# Substitutions in a minibinder against the At4g03230 lectin domain

The target is the bulb-type lectin domain of At4g03230, a G-type lectin S-receptor-like serine/threonine-protein kinase from Arabidopsis thaliana.

Target sequence: FVAVQDSKTLFKGSTLINDSHGETLVSAGQRFELGFFTPNGSSDERRYLGIWFYNLHPLTVVWVANRESPVLDRSCIFTISKDGNLEVIDSKGRVYWDTGVKPSSVSAERMVKLMDNGNLVLISDGNEANVVWQS

The site has a hydrophobic patch, formed by Phe32, Phe53 and Val62 on strands and Leu56 on a loop. Its polar portions include a loop running from Gly29 to Arg31, and a group comprising Asn117, Asn119, Gln134 and Ser135.

The starting minibinder has 68 residues: DRMKEEARELLKRRVKIAKKYVKDKELLESLLDFVSMKLDRGDPNITEEDIKKQIALVDRLLAKAKAQ

It meets the site through helix 2. Binder Leu27, Leu31 and Phe34 cover the hydrophobic patch, while Glu29, Ser30 and Asp33 engage target Arg31. Farther along the helix, Met37, Lys38 and Arg41 reach the other polar group. All structures here are modeled, so every effect on binding is a prediction rather than a measurement.

## Candidate 1: E29W

With E29W in helix 2, predicted binding is far weaker than for the starting design. Binder Glu29 hydrogen-bonds through its backbone to target Arg31, whereas tryptophan only grazes that residue, and binder Ser30 also loses its bond to it. New contacts form elsewhere, suggesting that the bulky ring shifts how the binder sits.

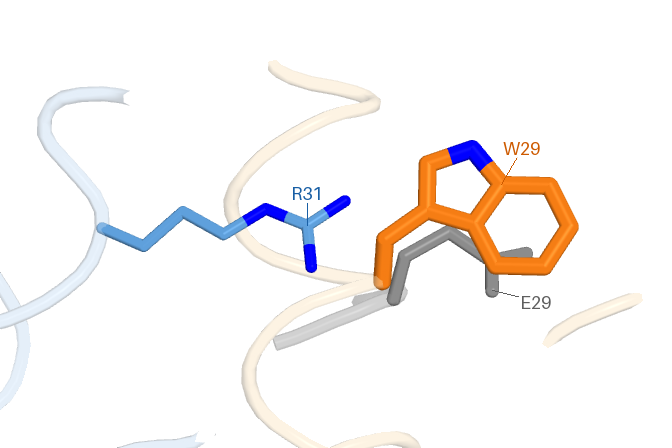
E29W beside target Arg31, with the old side chain in gray, the new one in orange and the target in blue. Only one of the repeated predictions is pictured each time, with dashes for its possible hydrogen bonds; the description keeps to bonds found in a majority of the models.

## Candidate 2: L31W

L31W, also in helix 2, is predicted to impair binding severely. Binder Leu31 rests against target Phe53, but with tryptophan the binder cannot be placed reliably. The larger side chain probably does not fit, even though it is hydrophobic.

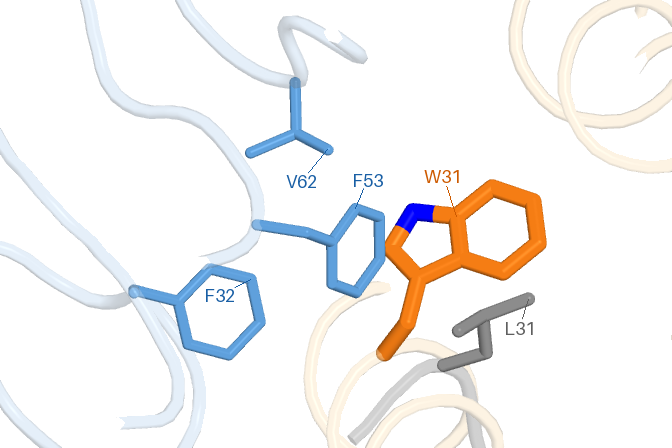
L31W with target Phe32, Phe53 and Val62.

## Candidate 3: E29Q/Q54V

The pair E29Q/Q54V, in helices 2 and 3, greatly underperforms in silico. Beforehand, binder Glu29 makes its backbone bond to target Arg31, and binder Gln54 brushes target Phe53 and Val62. Afterward the modeled complex is too uncertain to interpret, and neither substitution can be singled out.

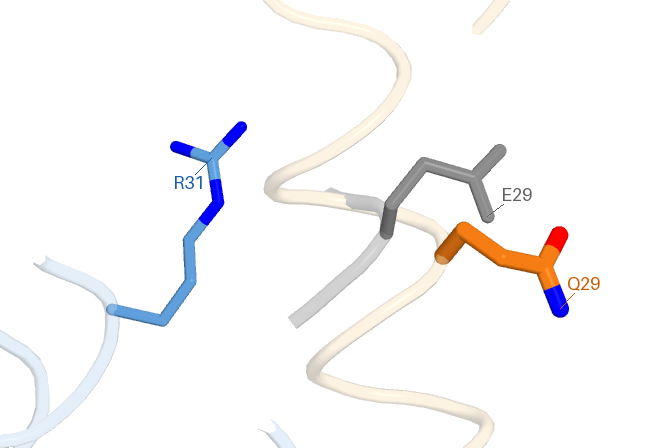
E29Q near target Arg31.

## Candidate 4: R41S

R41S in helix 2 is expected to reduce affinity sharply. Binder Arg41 hydrogen-bonds to target Asn119, Gln134 and the backbone of Ser135. Serine is probably too short to reach or cover this surface, although the candidate yields no dependable arrangement to inspect.

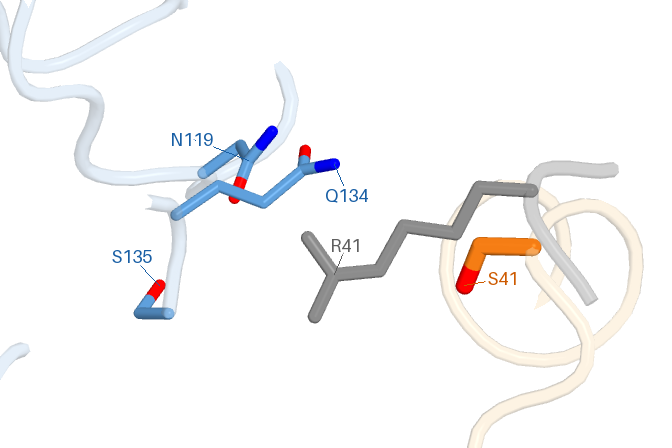
R41S with target Asn119, Gln134 and Ser135.

## Candidate 5: M37F

Predicted binding is greatly reduced by M37F in helix 2. The binder's flexible Met37 lies against target Asn117 and Asn119, while phenylalanine leaves the binder's placement unresolved. A rigid ring may be unable to adapt to this polar surface.

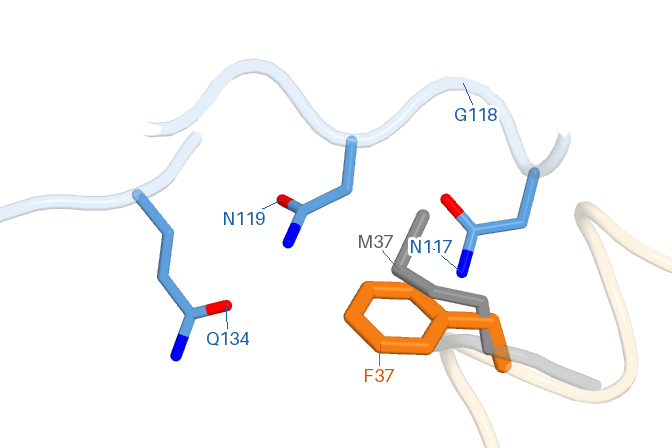
M37F among target Asn117, Gly118, Asn119 and Gln134.

## Candidate 6: E26K

E26K in helix 2 is predicted to improve binding. Binder Glu26 hardly reaches target Arg31, but lysine lies along it and hydrogen-bonds to the backbone of target Gly29. Binder Gln54 also settles against target Phe53. Lysine beside arginine looks unfavorable by charge alone, yet its long chain offers packing surface and its amine can donate to a backbone carbonyl, which may explain the gain. This becomes the best design so far.

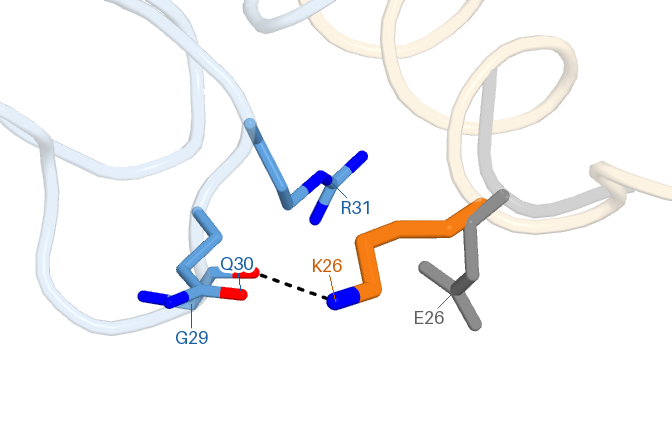
E26K beside target Gly29, Gln30 and Arg31.

## Candidate 7: R41I

Adding R41I to the E26K design leaves predicted binding essentially unchanged. Isoleucine gives up the hydrogen bonds of binder Arg41 and merely skims target Gln134. Elsewhere, binder Met37 gains contact with target Gly118, and at target Arg31, binder Glu29 trades its backbone bond for a salt bridge while Ser30 loses contact.

Arginine is evidently dispensable here. Isoleucine may preserve useful bulk that serine lacks, but R41S is made without E26K, so the comparison is imperfect. R41I is not carried forward.

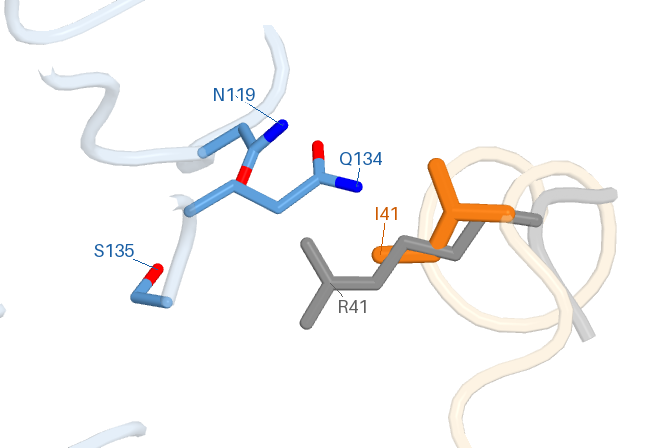
R41I with target Asn119, Gln134 and Ser135.

## Candidate 8: K26D/S30E

With K26D/S30E in helix 2, predicted binding is much weaker than for the best design so far. Binder Lys26 and Ser30 both hydrogen-bond to the target's Arg31 loop, and the serine also nestles against target Phe32 and Phe53. The acidic pair gives no trustworthy complex. Lost reach at position 26 and crowding at position 30 are both plausible causes.

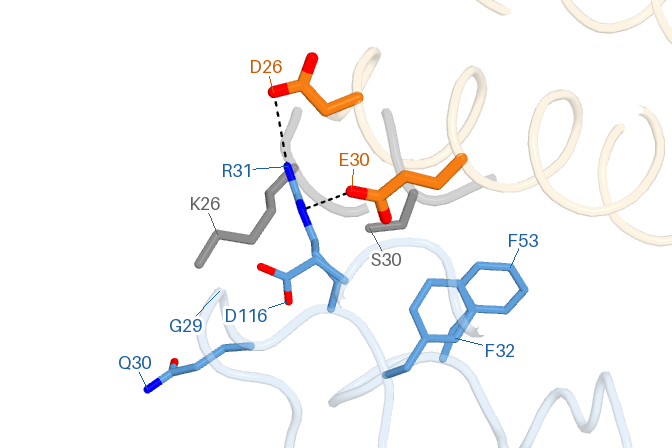
K26D/S30E with target Gly29, Gln30, Arg31, Phe32, Phe53 and Asp116.

## Candidate 9: L31Y

L31Y underperforms in silico by a wide margin. Like leucine, tyrosine contacts target Phe53, but the neighbors rearrange around target Arg31: binder Lys26 stops packing there, and Glu29 and Ser30 lose their hydrogen bonds. New contacts, including a Glu29 salt bridge, do not compensate. Together with L31W, this suggests that large aromatics at position 31 disturb the seating of helix 2.

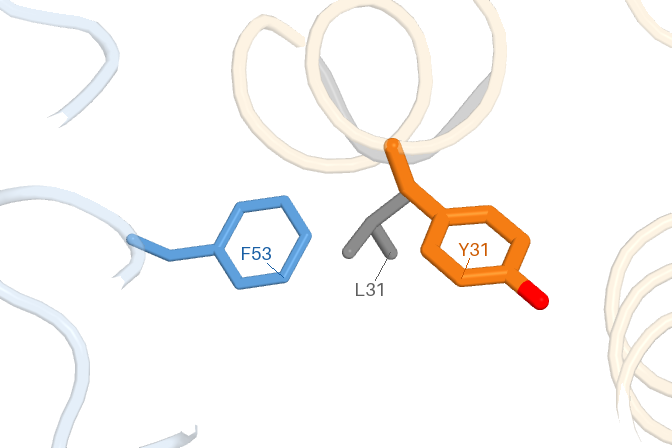
L31Y beside target Phe53.

## Candidate 10: K26E/F34V

K26E/F34V, both in helix 2, is expected to reduce affinity greatly. Binder Glu26 exchanges lysine's bond to target Gly29 for a salt bridge with target Arg31, from which binder Ser30 disengages. Binder Val34 still touches target Phe32 and Val62, though with a smaller side chain. Either substitution could be costly, since one undoes an earlier gain and the other removes hydrophobic surface.

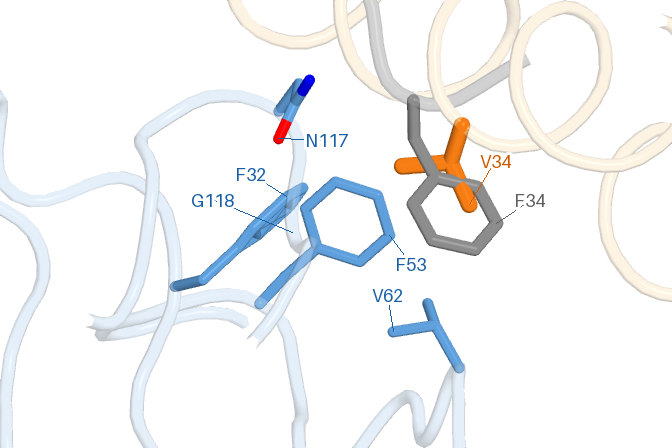
F34V with target Phe32, Phe53, Val62, Asn117 and Gly118.

## Candidate 11: M37Q

Predicted binding is about the same with M37Q. Glutamine keeps methionine's contact with target Asn117 and adds a hydrogen bond to its backbone, but target Asn119 loses both the methionine packing and its bond to binder Arg41. Given M37F, a flexible, unbranched shape may matter more here than polarity. The binder keeps Met37.

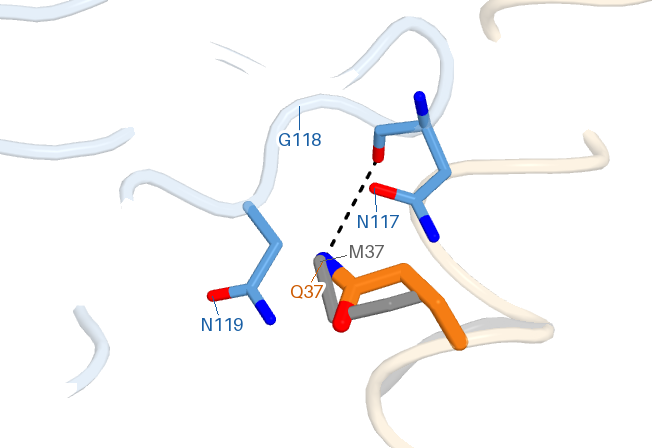
M37Q near target Asn117, Gly118 and Asn119.

## Candidate 12: E29Q/Q54Y

E29Q/Q54Y slightly outperforms the best design so far in silico. Binder Gln29 retains the backbone bond to target Arg31. On helix 3, Tyr54 lies against target Phe53 as glutamine does, and binder Phe34 now reaches that ring too. A fuller aromatic cluster may help, although neither substitution is tested alone. Both are carried forward with E26K.

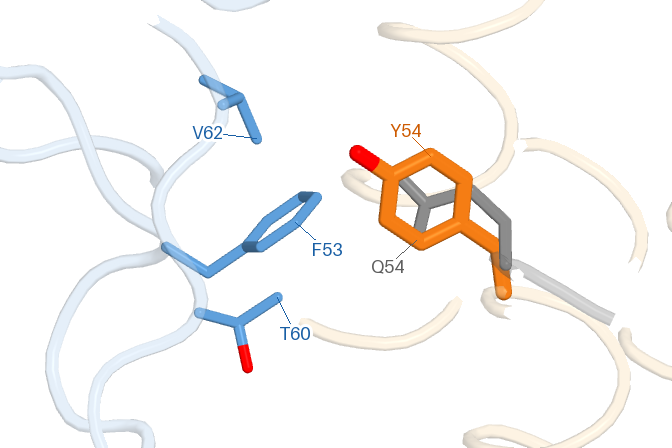
Q54Y with target Phe53, Thr60 and Val62.

## Candidate 13: K16Q

K16Q in helix 1 leaves predicted binding effectively unchanged. Neither lysine nor glutamine makes lasting contact with the target from this position. Binder Lys38 regains a hydrogen bond to the backbone of target Ser135 without evident benefit, and the substitution is set aside.

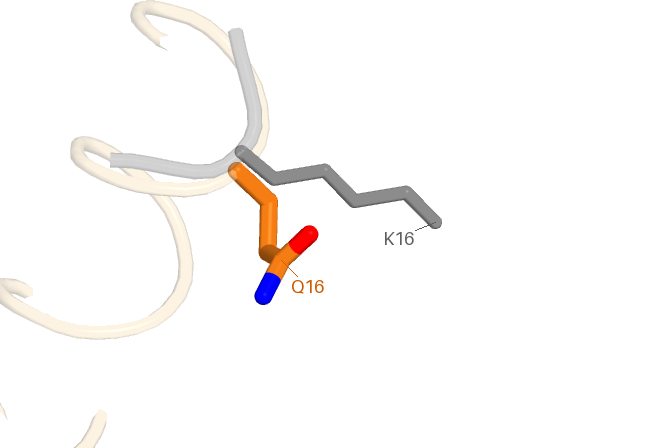
K16Q, with no target residue near enough to draw.

## Candidate 14: K26E/K38H

The helix 2 pair K26E/K38H is predicted to impair binding heavily. Binder Glu26 again forms a salt bridge with target Arg31 in place of the bond to Gly29, while binder His38, like the lysine it replaces, only brushes target Ser135. Binder Leu27 loses its hold on target Phe53 and Leu56. New salt bridges thus need not mean a better design, though the blame cannot be divided between the substitutions.

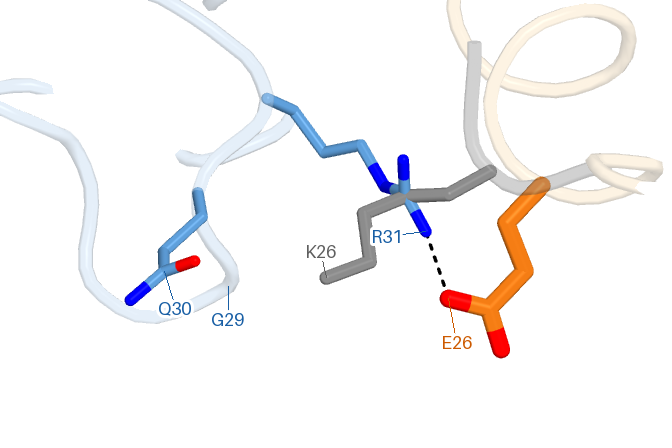
K26E beside target Gly29, Gln30 and Arg31.

## Candidate 15: I46F

With I46F in a binder loop, predicted binding is slightly stronger. Neither side chain touches the target consistently, so the contacts do not explain the gain. An effect on the binder's own packing is possible. I46F joins E26K/E29Q/Q54Y in the best design so far.

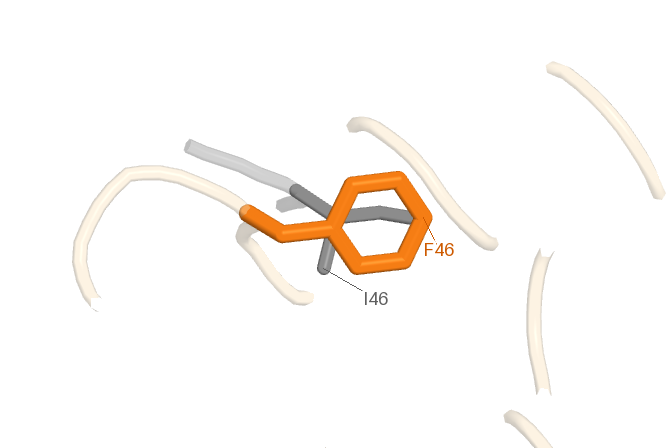
I46F, with no target residue within drawing range.

## Candidate 16: S30I

S30I is expected to reduce affinity steeply. Isoleucine keeps serine's packing against target Arg31, Phe32 and Phe53, but its side chain cannot hydrogen-bond. Binder Lys26 also loses its contacts with the target loop, and binder Leu27 leaves target Phe53. Because R41I tolerates losing the serine's bond, added bulk may be the larger problem.

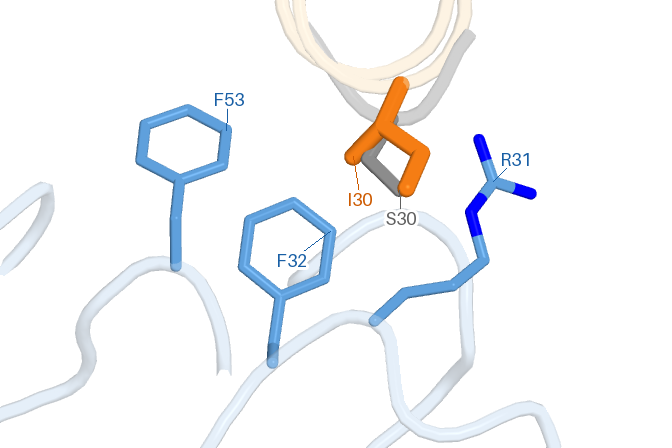
S30I among target Arg31, Phe32 and Phe53.

## Candidate 17: K26T/S30Q

Predicted binding is far weaker with K26T/S30Q. Both new residues hydrogen-bond to target Arg31, but lysine's bond to target Gly29 is gone. Binder Leu27 separates from target Phe53 and Leu56, and binder Phe34 also loses Phe53. This fits crowding at position 30, though the threonine may contribute.

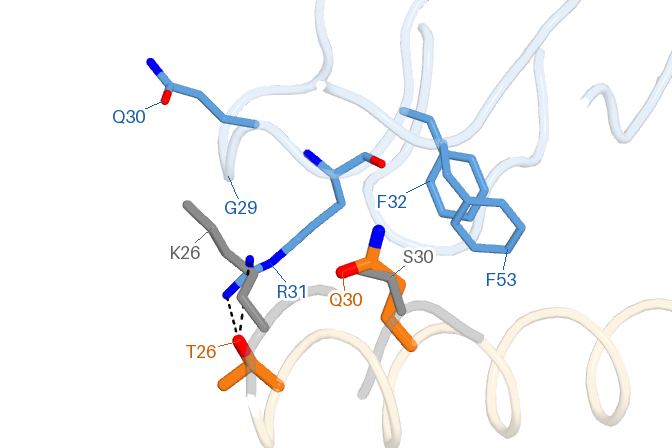
K26T/S30Q with target Gly29, Gln30, Arg31, Phe32 and Phe53.

## The final design: E26K/E29Q/I46F/Q54Y

Candidate 15 is the best overall, with a confidently modeled interface and far stronger predicted binding than the starting design.

Final sequence: DRMKEEARELLKRRVKIAKKYVKDKKLLQSLLDFVSMKLDRGDPNFTEEDIKKYIALVDRLLAKAKAQ

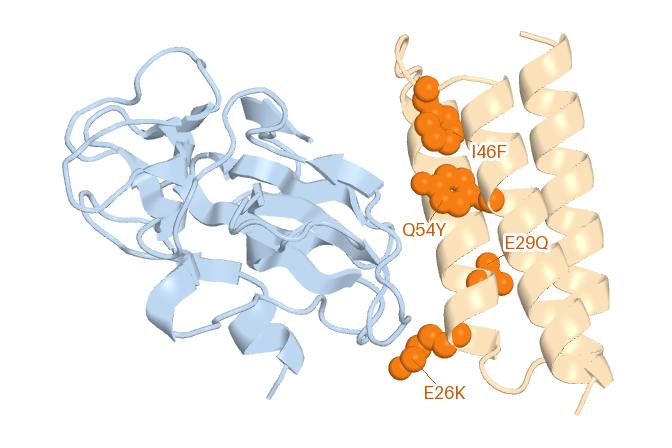
The whole final complex, with the target in pale blue, the binder in pale orange and side chains that differ from the start as orange spheres.

## What this target wants from a binder

The predictions favor a closely seated helix covering the target's Phe32, Phe53, Leu56 and Val62. On the binder, that means leucines at positions 27 and 31 and phenylalanine at 34, with Tyr54 alongside, although the evidence for both aromatics comes from paired substitutions and Leu27 is never varied.

At the target's Arg31 loop, they favor a long hydrogen-bond donor, lysine, at binder position 26 and a small serine at 30. Toward target Asn117 and Gln134, binder position 37 accepts flexible methionine or glutamine, and 41 accepts arginine or isoleucine. Away from the interface, binder Phe46 adds a little.

The predictions argue against tryptophan at binder position 29, larger side chains at 30, bulky aromatics at 31 or 37, and serine at 41. They also disfavor acidic residues at 26, despite the nearby target arginine. Preserving the fit of the whole helix appears to matter more than adding any single salt bridge or hydrogen bond.